Mutating a nanobody against a castor bean TF-B3 domain-containing protein

The target is a TF-B3 domain-containing protein from Ricinus communis, possibly a single domain of it: MQRHSCSKVPEAVVAANKVASLNPFFKVNIRSSHVEHGSLTVPVEFFRSYAKKSIENVTLQVARRQWTVKLLIYRSPHQGCFSAGWSSFAKENSIQVGDACIFELVNSETMLLKVS

The starting nanobody, numbered sequentially and not by an antibody scheme, is: QVQLVESGGGVVQTGDSLMLSCTVSGHTDSVISAGWFRQTPRKQREFVAAISVDRGSTIYGNSVKGRFTVSRDNAKNMVYLRMNSLKPEDTAVYFCAVKIFGFPLRENEKDYNYWGQGTQVTVSS

Structure prediction before any mutation:
């Protein structure tokens, strides 16, 4: 059974995509709290840098499947998280503590993030 | 929450080599790239070099290309700048910085999220 693991981006993919065509991304190493509490802390400044309008939801994509997750932004302390939908995404993609996930912005209009 | 500490600065002569080190600690797993910048009292902070964490791809400022090499040791959370053929105009405070999101290879200091305190390099004639 193929695991939908976040850590499978080969170096050849980077070489085949010219540096100018790389999309912006962030990384998260999955900790027990991300699995147990059903939410994933994410860098809020990423979304502020690349969103063209206010965002309530983000679409996560693995291969040809997509999941909608809710983005919550807190002001005190200032941080963001994926909330509703994260648990389902993580479970259906067999995401485990210790996995490294890369979230690559492939469409800023729809806030589509390819996860690998 | 990433902390950076530069080391290896000092006084050297024109033509010498010097290696700077940057120790990265804290939430290091979020780091996507590291860069080196330098500052003199009379000029704005100048981009020196950057390296991506996952791919090891590099870019260099025009004034240092061919003389300086940026490298990293991800297992030790270290970033290095080897400076060869040093000139008096390389005299500056050198800063390391890291990015935790976006495009990894960027020259604009405003794109970097965490910074070290700097280390002085002085190249005498």
């Amino acid at each position: 059974m193929q695991r939908h693991s976040c850590s499978k981006v080969p170096e050849a993919v980077v070489a085949a995509n010219k540096v100018a065509s790389l999309n912006p991304f962030f990384k998260v190493n999955i900790r027990s709290s991300h699995v147990e509490h059903g939410s994933l802390t994410v860098p809020v400044e990423f979304f502020r840098s690349y969103a063209k309008k206010s965002i309530e939801n983000v679409t996560l994509q693995v291969a040809r499947r997509q999941w909608t997750v809710k983005l919550l932004i807190y002001r005190s302390p200032h941080q963001g998280c994926f909330s509703a939908g994260w648990s389902s995404f993580a479970k259906e993609n067999s995401i485990q503590v210790g996995d490294a996930c890369i979230f690559e912005l492939v469409n800023s209009e729809t806030m589509l993030l390819k996860v690998s | 929450q990433v902390q950076l500490v530069e080391s290896g600065g000092g006084v050297v002569q024109t033509g010498d080599s010097l290696m700077l080190s940057c120790t990265v600690s804290g939430h290091t797993d979020s780091v996507i790239s590291a860069g080196w910048f330098r500052q003199t009292p009379r000029k704005q902070r100048e981009f020196v070099a950057a390296i991506s964490v996952d791919r090891g791809s590099t870019i260099y400022g025009n004034s240092v290309k061919g003389r300086f090499t940026v490298s990293r040791d991800n297992a030790k959370n270290m970033v290095y700048l080897r400076m060869n053929s040093l000139k008096p105009e390389d005299t500056a405070v050198y800063f390391c910085a890291v990015k935790i999101f976006g495009f990894p290879l960027r020259e604009n200091e405003k794109d970097y999220n965490y910074w070290g305190q700097g280390t002085q390099v002085t190249v005498s004639s």

All structures and mutational effects described here are computed predictions, not measurements.

Trial 1. The starting design is the first reference, or running best. Ile32Leu+Val53Gln changes a CDR1 residue resting against target Phe25 and Lys27, and a CDR2 residue grazing Lys27. The result is a predicted loss. The nanobody cannot be placed reliably, so its contacts cannot explain why.

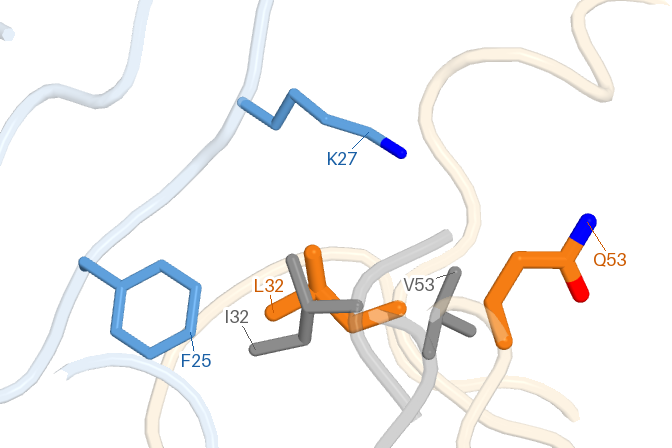
Ile32Leu+Val53Gln near target Phe25 and Lys27, with old side chains in gray, new ones in orange and target residues in blue. Here and below, any dashes link polar atoms that lie close in one sampled model; the description keeps to bonds found in a majority of the models.

Trial 2. In Ser33Asp+Phe103Arg, CDR1 Ser33 has no consistent contact, while CDR3 Phe103 lies along the target loop Leu22, Asn23 and Pro24. The pair is predicted to be advantageous and becomes the reference. Asp33 stays off the target and Arg103 keeps only Pro24. A flexible, charged side chain may suit this loop, but neither mutation can be credited separately.

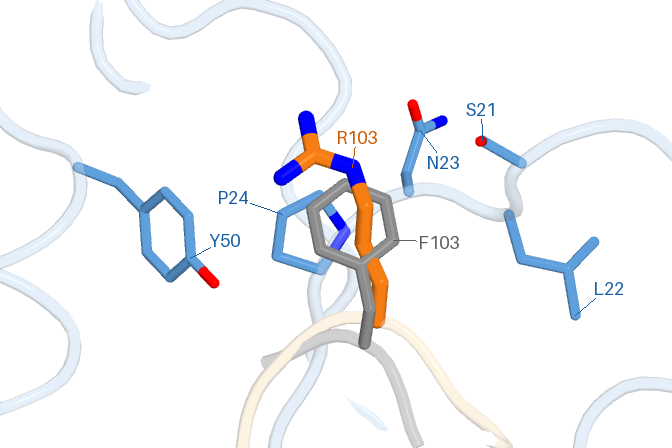
Phe103Arg beside target Leu22, Asn23 and Pro24.

Trial 3. Asp54Glu+Arg106Tyr alters CDR2 Asp54, which forms a salt bridge with target Lys27, and CDR3 Arg106, which has no regular partner. A predicted loss follows. Glu54 keeps the bridge and Tyr106 brushes target Leu22, but binder Asp29 loses its hydrogen bond to target Asn29. The longer acid may nudge the neighboring loops out of position.

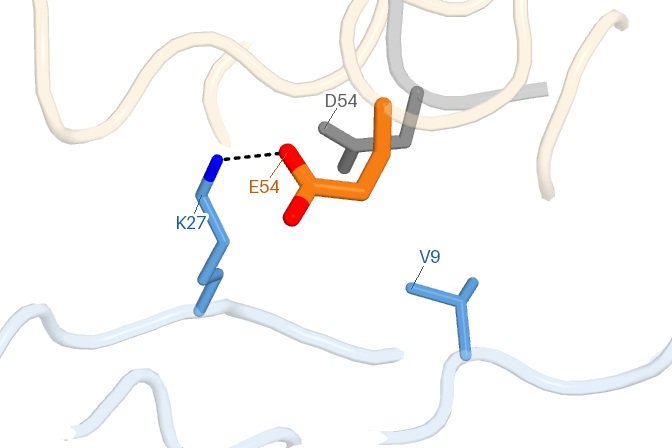
Asp54Glu with target Val9 and Lys27.

Trial 4. Arg55Phe+Gly102Phe replaces CDR2 Arg55, without a lasting contact, and CDR3 Gly102, whose backbone hydrogen-bonds to that of target Phe25. This is predicted to be severely damaging, leaving no trustworthy binding mode. Such close backbone pairing probably leaves little room for a ring, though Phe55 may contribute.

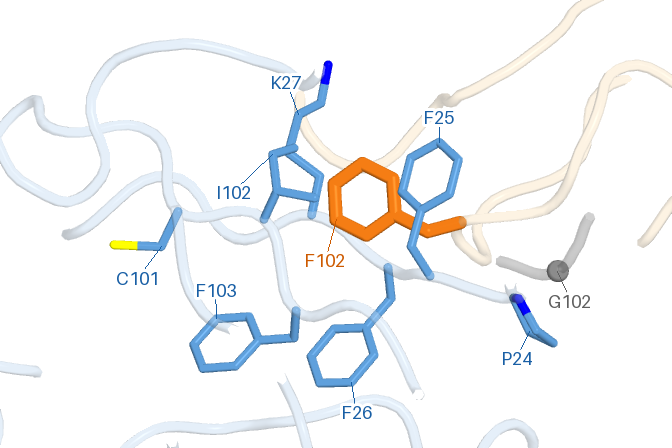
Gly102Phe, overlaid on the earlier pose, near target Pro24, Phe25 and Phe26.

Trial 5. Ile32Val+Gly102Glu shortens the side chain lying against target Phe25 and replaces the glycine paired with its backbone. The predicted loss is large, and the complex is poorly defined. Two very different replacements for Gly102 now accompany large losses, suggesting a need for glycine, although neither is tested alone.

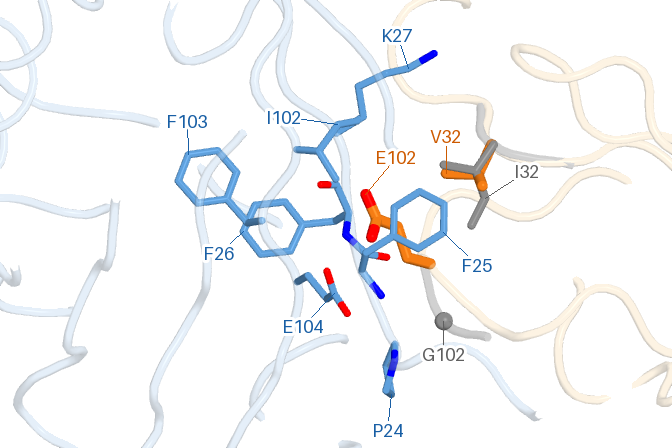
Gly102Glu and Ile32Val, overlaid on the earlier pose, near target Phe25, Phe26 and Lys27.

Trial 6. Asp54Glu+Arg103Lys preserves both charges, at the salt bridge to target Lys27 and the contact with target Pro24. The combination is predicted to be damaging. Both interactions survive, and Glu54 also leans against Lys27, so the contacts offer no explanation. Asp54Glu is shared with trial 3, hinting that the acid's length matters.

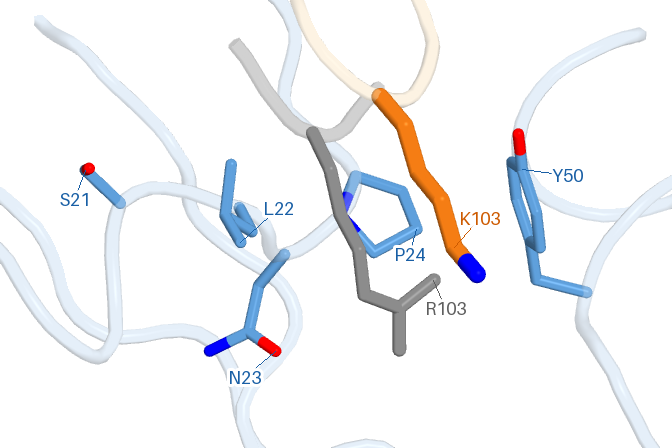
Arg103Lys near target Leu22, Asn23 and Pro24.

Trial 7. Lys99Ala trims a CDR3 residue that makes no persistent contact with the target. It brings a predicted loss. Ala99 does not engage the target either, so the cause is likely indirect: lysine may help hold CDR3 in shape.

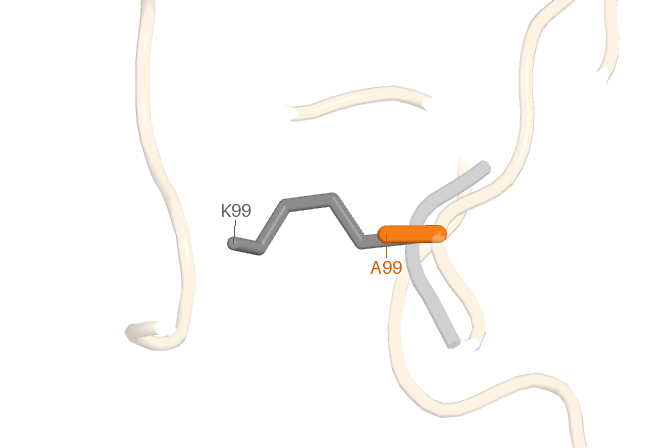
Lys99Ala, with no target residue close enough to draw.

Trial 8. Arg103Ile+Pro104Gly changes CDR3 neighbors: the arginine touches target Pro24, and the proline sits against target Leu22 and Phe25. A large predicted loss results, with no dependable placement. Glycine removes proline's nonpolar ring and backbone rigidity, which may loosen the loop, but Ile103 could share responsibility.

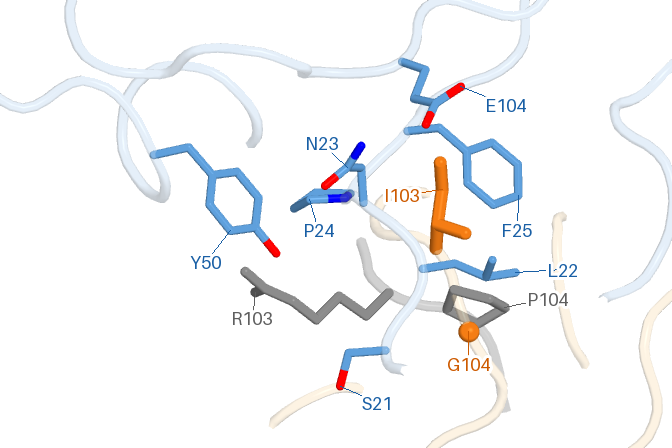
Arg103Ile+Pro104Gly, overlaid on the earlier pose, near target Leu22, Pro24 and Phe25.

Trial 9. Arg55Glu+Arg106Leu removes two positive charges, neither in regular contact with the target. The pair is predicted to be strongly damaging. The nanobody repositions, Glu55 meets target Val13, Leu106 stays clear, and binder Asp29 loses its hydrogen bond to target Asn29. Reversing the charge beside binder Asp54 might disturb CDR2.

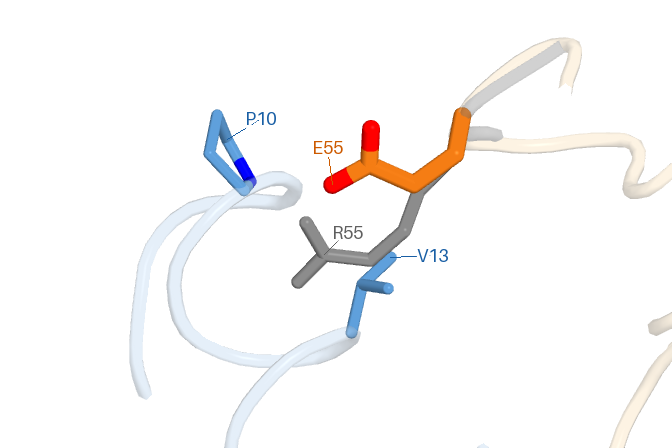
Arg55Glu near target Pro10 and Val13, with the old binder overlaid on the new pose.

Trial 10. Asp54Met+Phe101Met replaces the acid bridging to target Lys27 and the CDR3 ring nestled among target Phe26, Glu45, Phe46 and Tyr50. The outcome is a large predicted loss, and the binding mode becomes uncertain. Methionine supplies neither a charge nor a flat aromatic face, and either omission could matter.

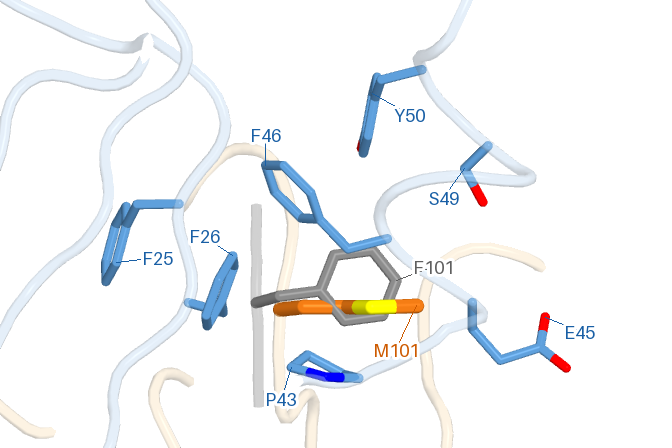
Phe101Met among target Phe26, Glu45, Phe46 and Tyr50.

Trial 11. Phe101Ile+Arg106Tyr changes the ring in that largely aromatic target pocket, along with an arginine lacking a stable partner. It is predicted to be severely damaging, with no reliable complex. Tyr106 appears in the smaller loss of trial 3, so suspicion falls on Ile101, which probably fills the pocket less well than phenylalanine.

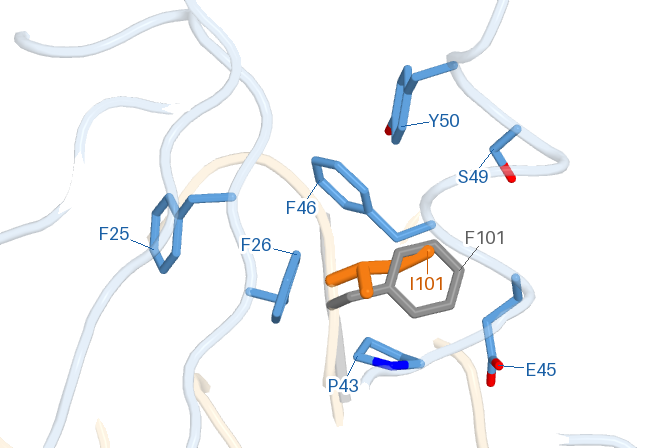
Phe101Ile among target Phe26, Glu45, Phe46 and Tyr50.

Trial 12. Asp29Glu lengthens a CDR1 acid that touches and hydrogen-bonds to target Asn29 and forms a salt bridge with target Arg31. The mutation is predicted to be tolerated, with no clear change, and the reference stays. Glu29 still touches Asn29 but drops both polar interactions, suggesting that they contribute little.

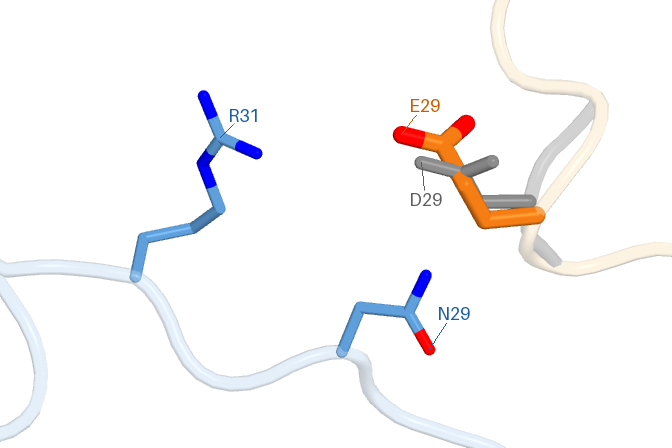
Asp29Glu beside target Asn29 and Arg31.

Trial 13. Arg103Lys, now alone, swaps the basic residue lying against target Pro24. There is no appreciable predicted gain or loss, and arginine is retained. The nanobody settles differently, with Lys103 touching target Leu22 and Pro24. Either long, positive side chain seems acceptable, which points to Asp54Glu as the liability in trial 6.

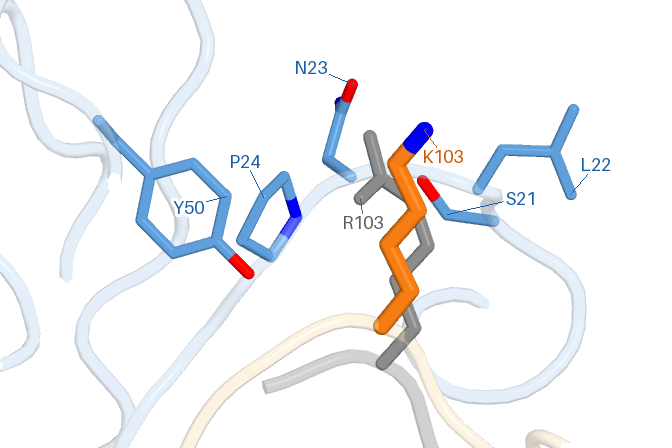
Arg103Lys alongside target Leu22, Asn23 and Pro24.

Trial 14. Ile32Lys+Ser57Gly alters the isoleucine against target Phe25 and a CDR2 serine with no consistent contact. The predicted loss is large, and no convincing placement emerges. Lysine would put a positive charge on a nonpolar patch near target Lys27, a plausible mismatch, though Gly57 might also loosen CDR2.

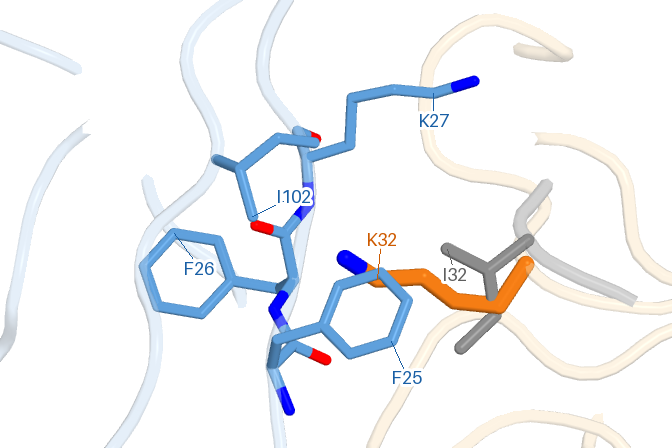
Ile32Lys, overlaid on the earlier pose, near target Phe25 and Lys27.

Trial 15. Asn113His changes a residue late in CDR3 that has no lasting contact with the target. It yields a predicted gain and becomes the reference. His113 also stays off the target, so contacts do not explain the benefit; an effect on loop shape is possible.

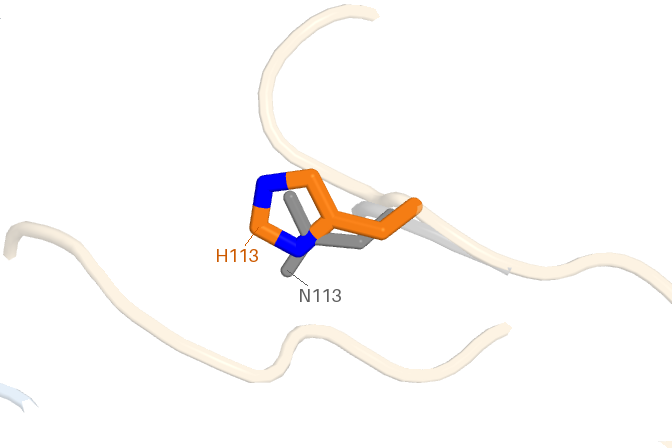
Asn113His, with no target residue close enough to draw.

Trial 16. Arg103Ile+Pro104Ser changes the arginine on target Pro24 and the proline on target Leu22 and Phe25. This is predicted to be damaging. Ile103 spreads across Leu22, Asn23 and Pro24, while Ser104 keeps only Phe25. The loss is milder than in trial 8, perhaps because serine loosens the loop less than glycine, although the reference also differs.

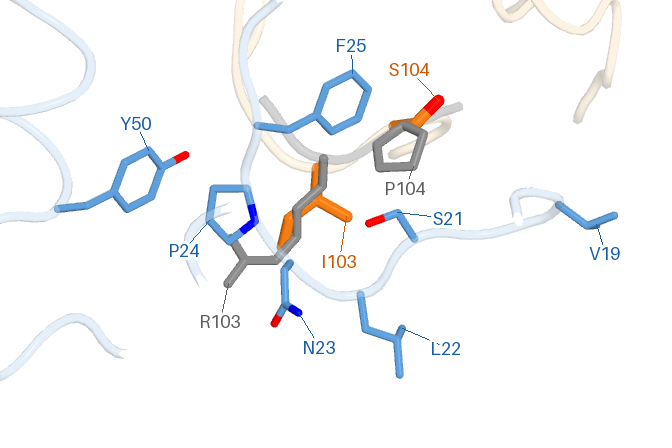
Arg103Ile+Pro104Ser near target Leu22, Pro24 and Phe25.

Trial 17. Val31Trp enlarges a CDR1 residue whose backbone hydrogen-bonds to target Lys27. The result is a predicted loss. Trp31 loses that bond and only skims Lys27, while binder Asp29 gains a backbone hydrogen bond to target Asn29. The bulky ring probably displaces the CDR1 backbone.

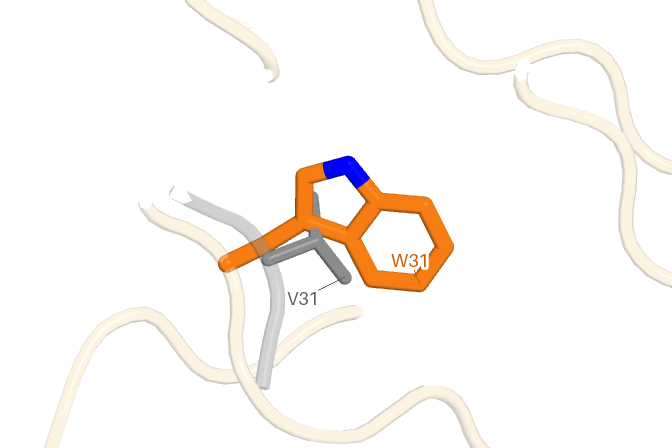
Val31Trp, with no target residue close enough to draw.

Trial 18. Val31Ala+Arg106Glu shrinks the residue bonded through its backbone to target Lys27 and reverses the charge of an arginine with no regular contact. The pair is predicted to be advantageous and becomes the reference. Ala31 keeps the hydrogen bond, and Glu106 stays off the target. A small side chain may let CDR1 settle, or the charge change may help; their contributions are not separated.

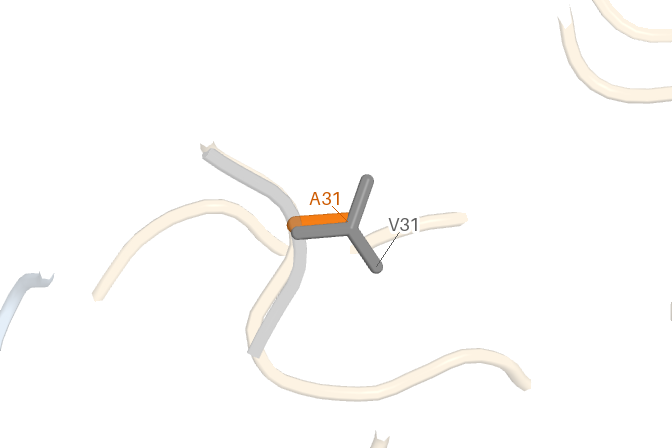
Val31Ala, with no target residue close enough to draw.

The best design overall carries Val31Ala+Ser33Asp+Phe103Arg+Arg106Glu+Asn113His, with a confidently modelled interface and a large predicted gain over the start: QVQLVESGGGVVQTGDSLMLSCTVSGHTDSAIDAGWFRQTPRKQREFVAAISVDRGSTIYGNSVKGRFTVSRDNAKNMVYLRMNSLKPEDTAVYFCAVKIFGRPLEENEKDYHYWGQGTQVTVSS

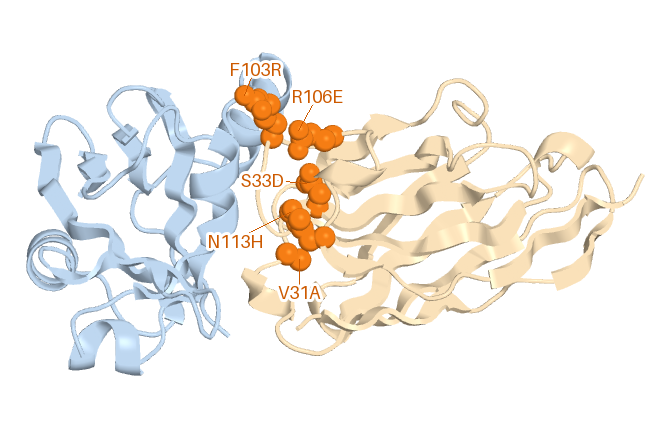
The final complex, with the target pale blue, the binder pale orange and side chains differing from the start as orange spheres.

The predictions favor a binder built around the target strand from Phe25 to Lys27. In CDR3, that means aromatic Phe101 in the pocket of target Phe26, Glu45, Phe46 and Tyr50, Gly102 for backbone pairing with Phe25, and rigid Pro104 against Leu22 and Phe25. Binder position 103 suits a long, positive side chain; the final arginine touches target Leu22 and Pro24 and hydrogen-bonds to the Leu22 backbone.

In the other loops, the predictions favor nonpolar Ile32 against target Phe25, a small residue at position 31 whose backbone can reach Lys27, and the short acid Asp54 for the Lys27 salt bridge. Binder Arg55, which finally rests against target Val14, appears worth keeping, while position 29 accepts either acid. Away from direct contact, Lys99 and His113 are preferred.

They disfavor bulk at binder position 31, a longer acid at 54, aliphatic substitutes for Phe101, and replacing Ile32, Gly102 or Pro104. Apart from position 31, these cautions rest on paired mutations and are correspondingly less certain.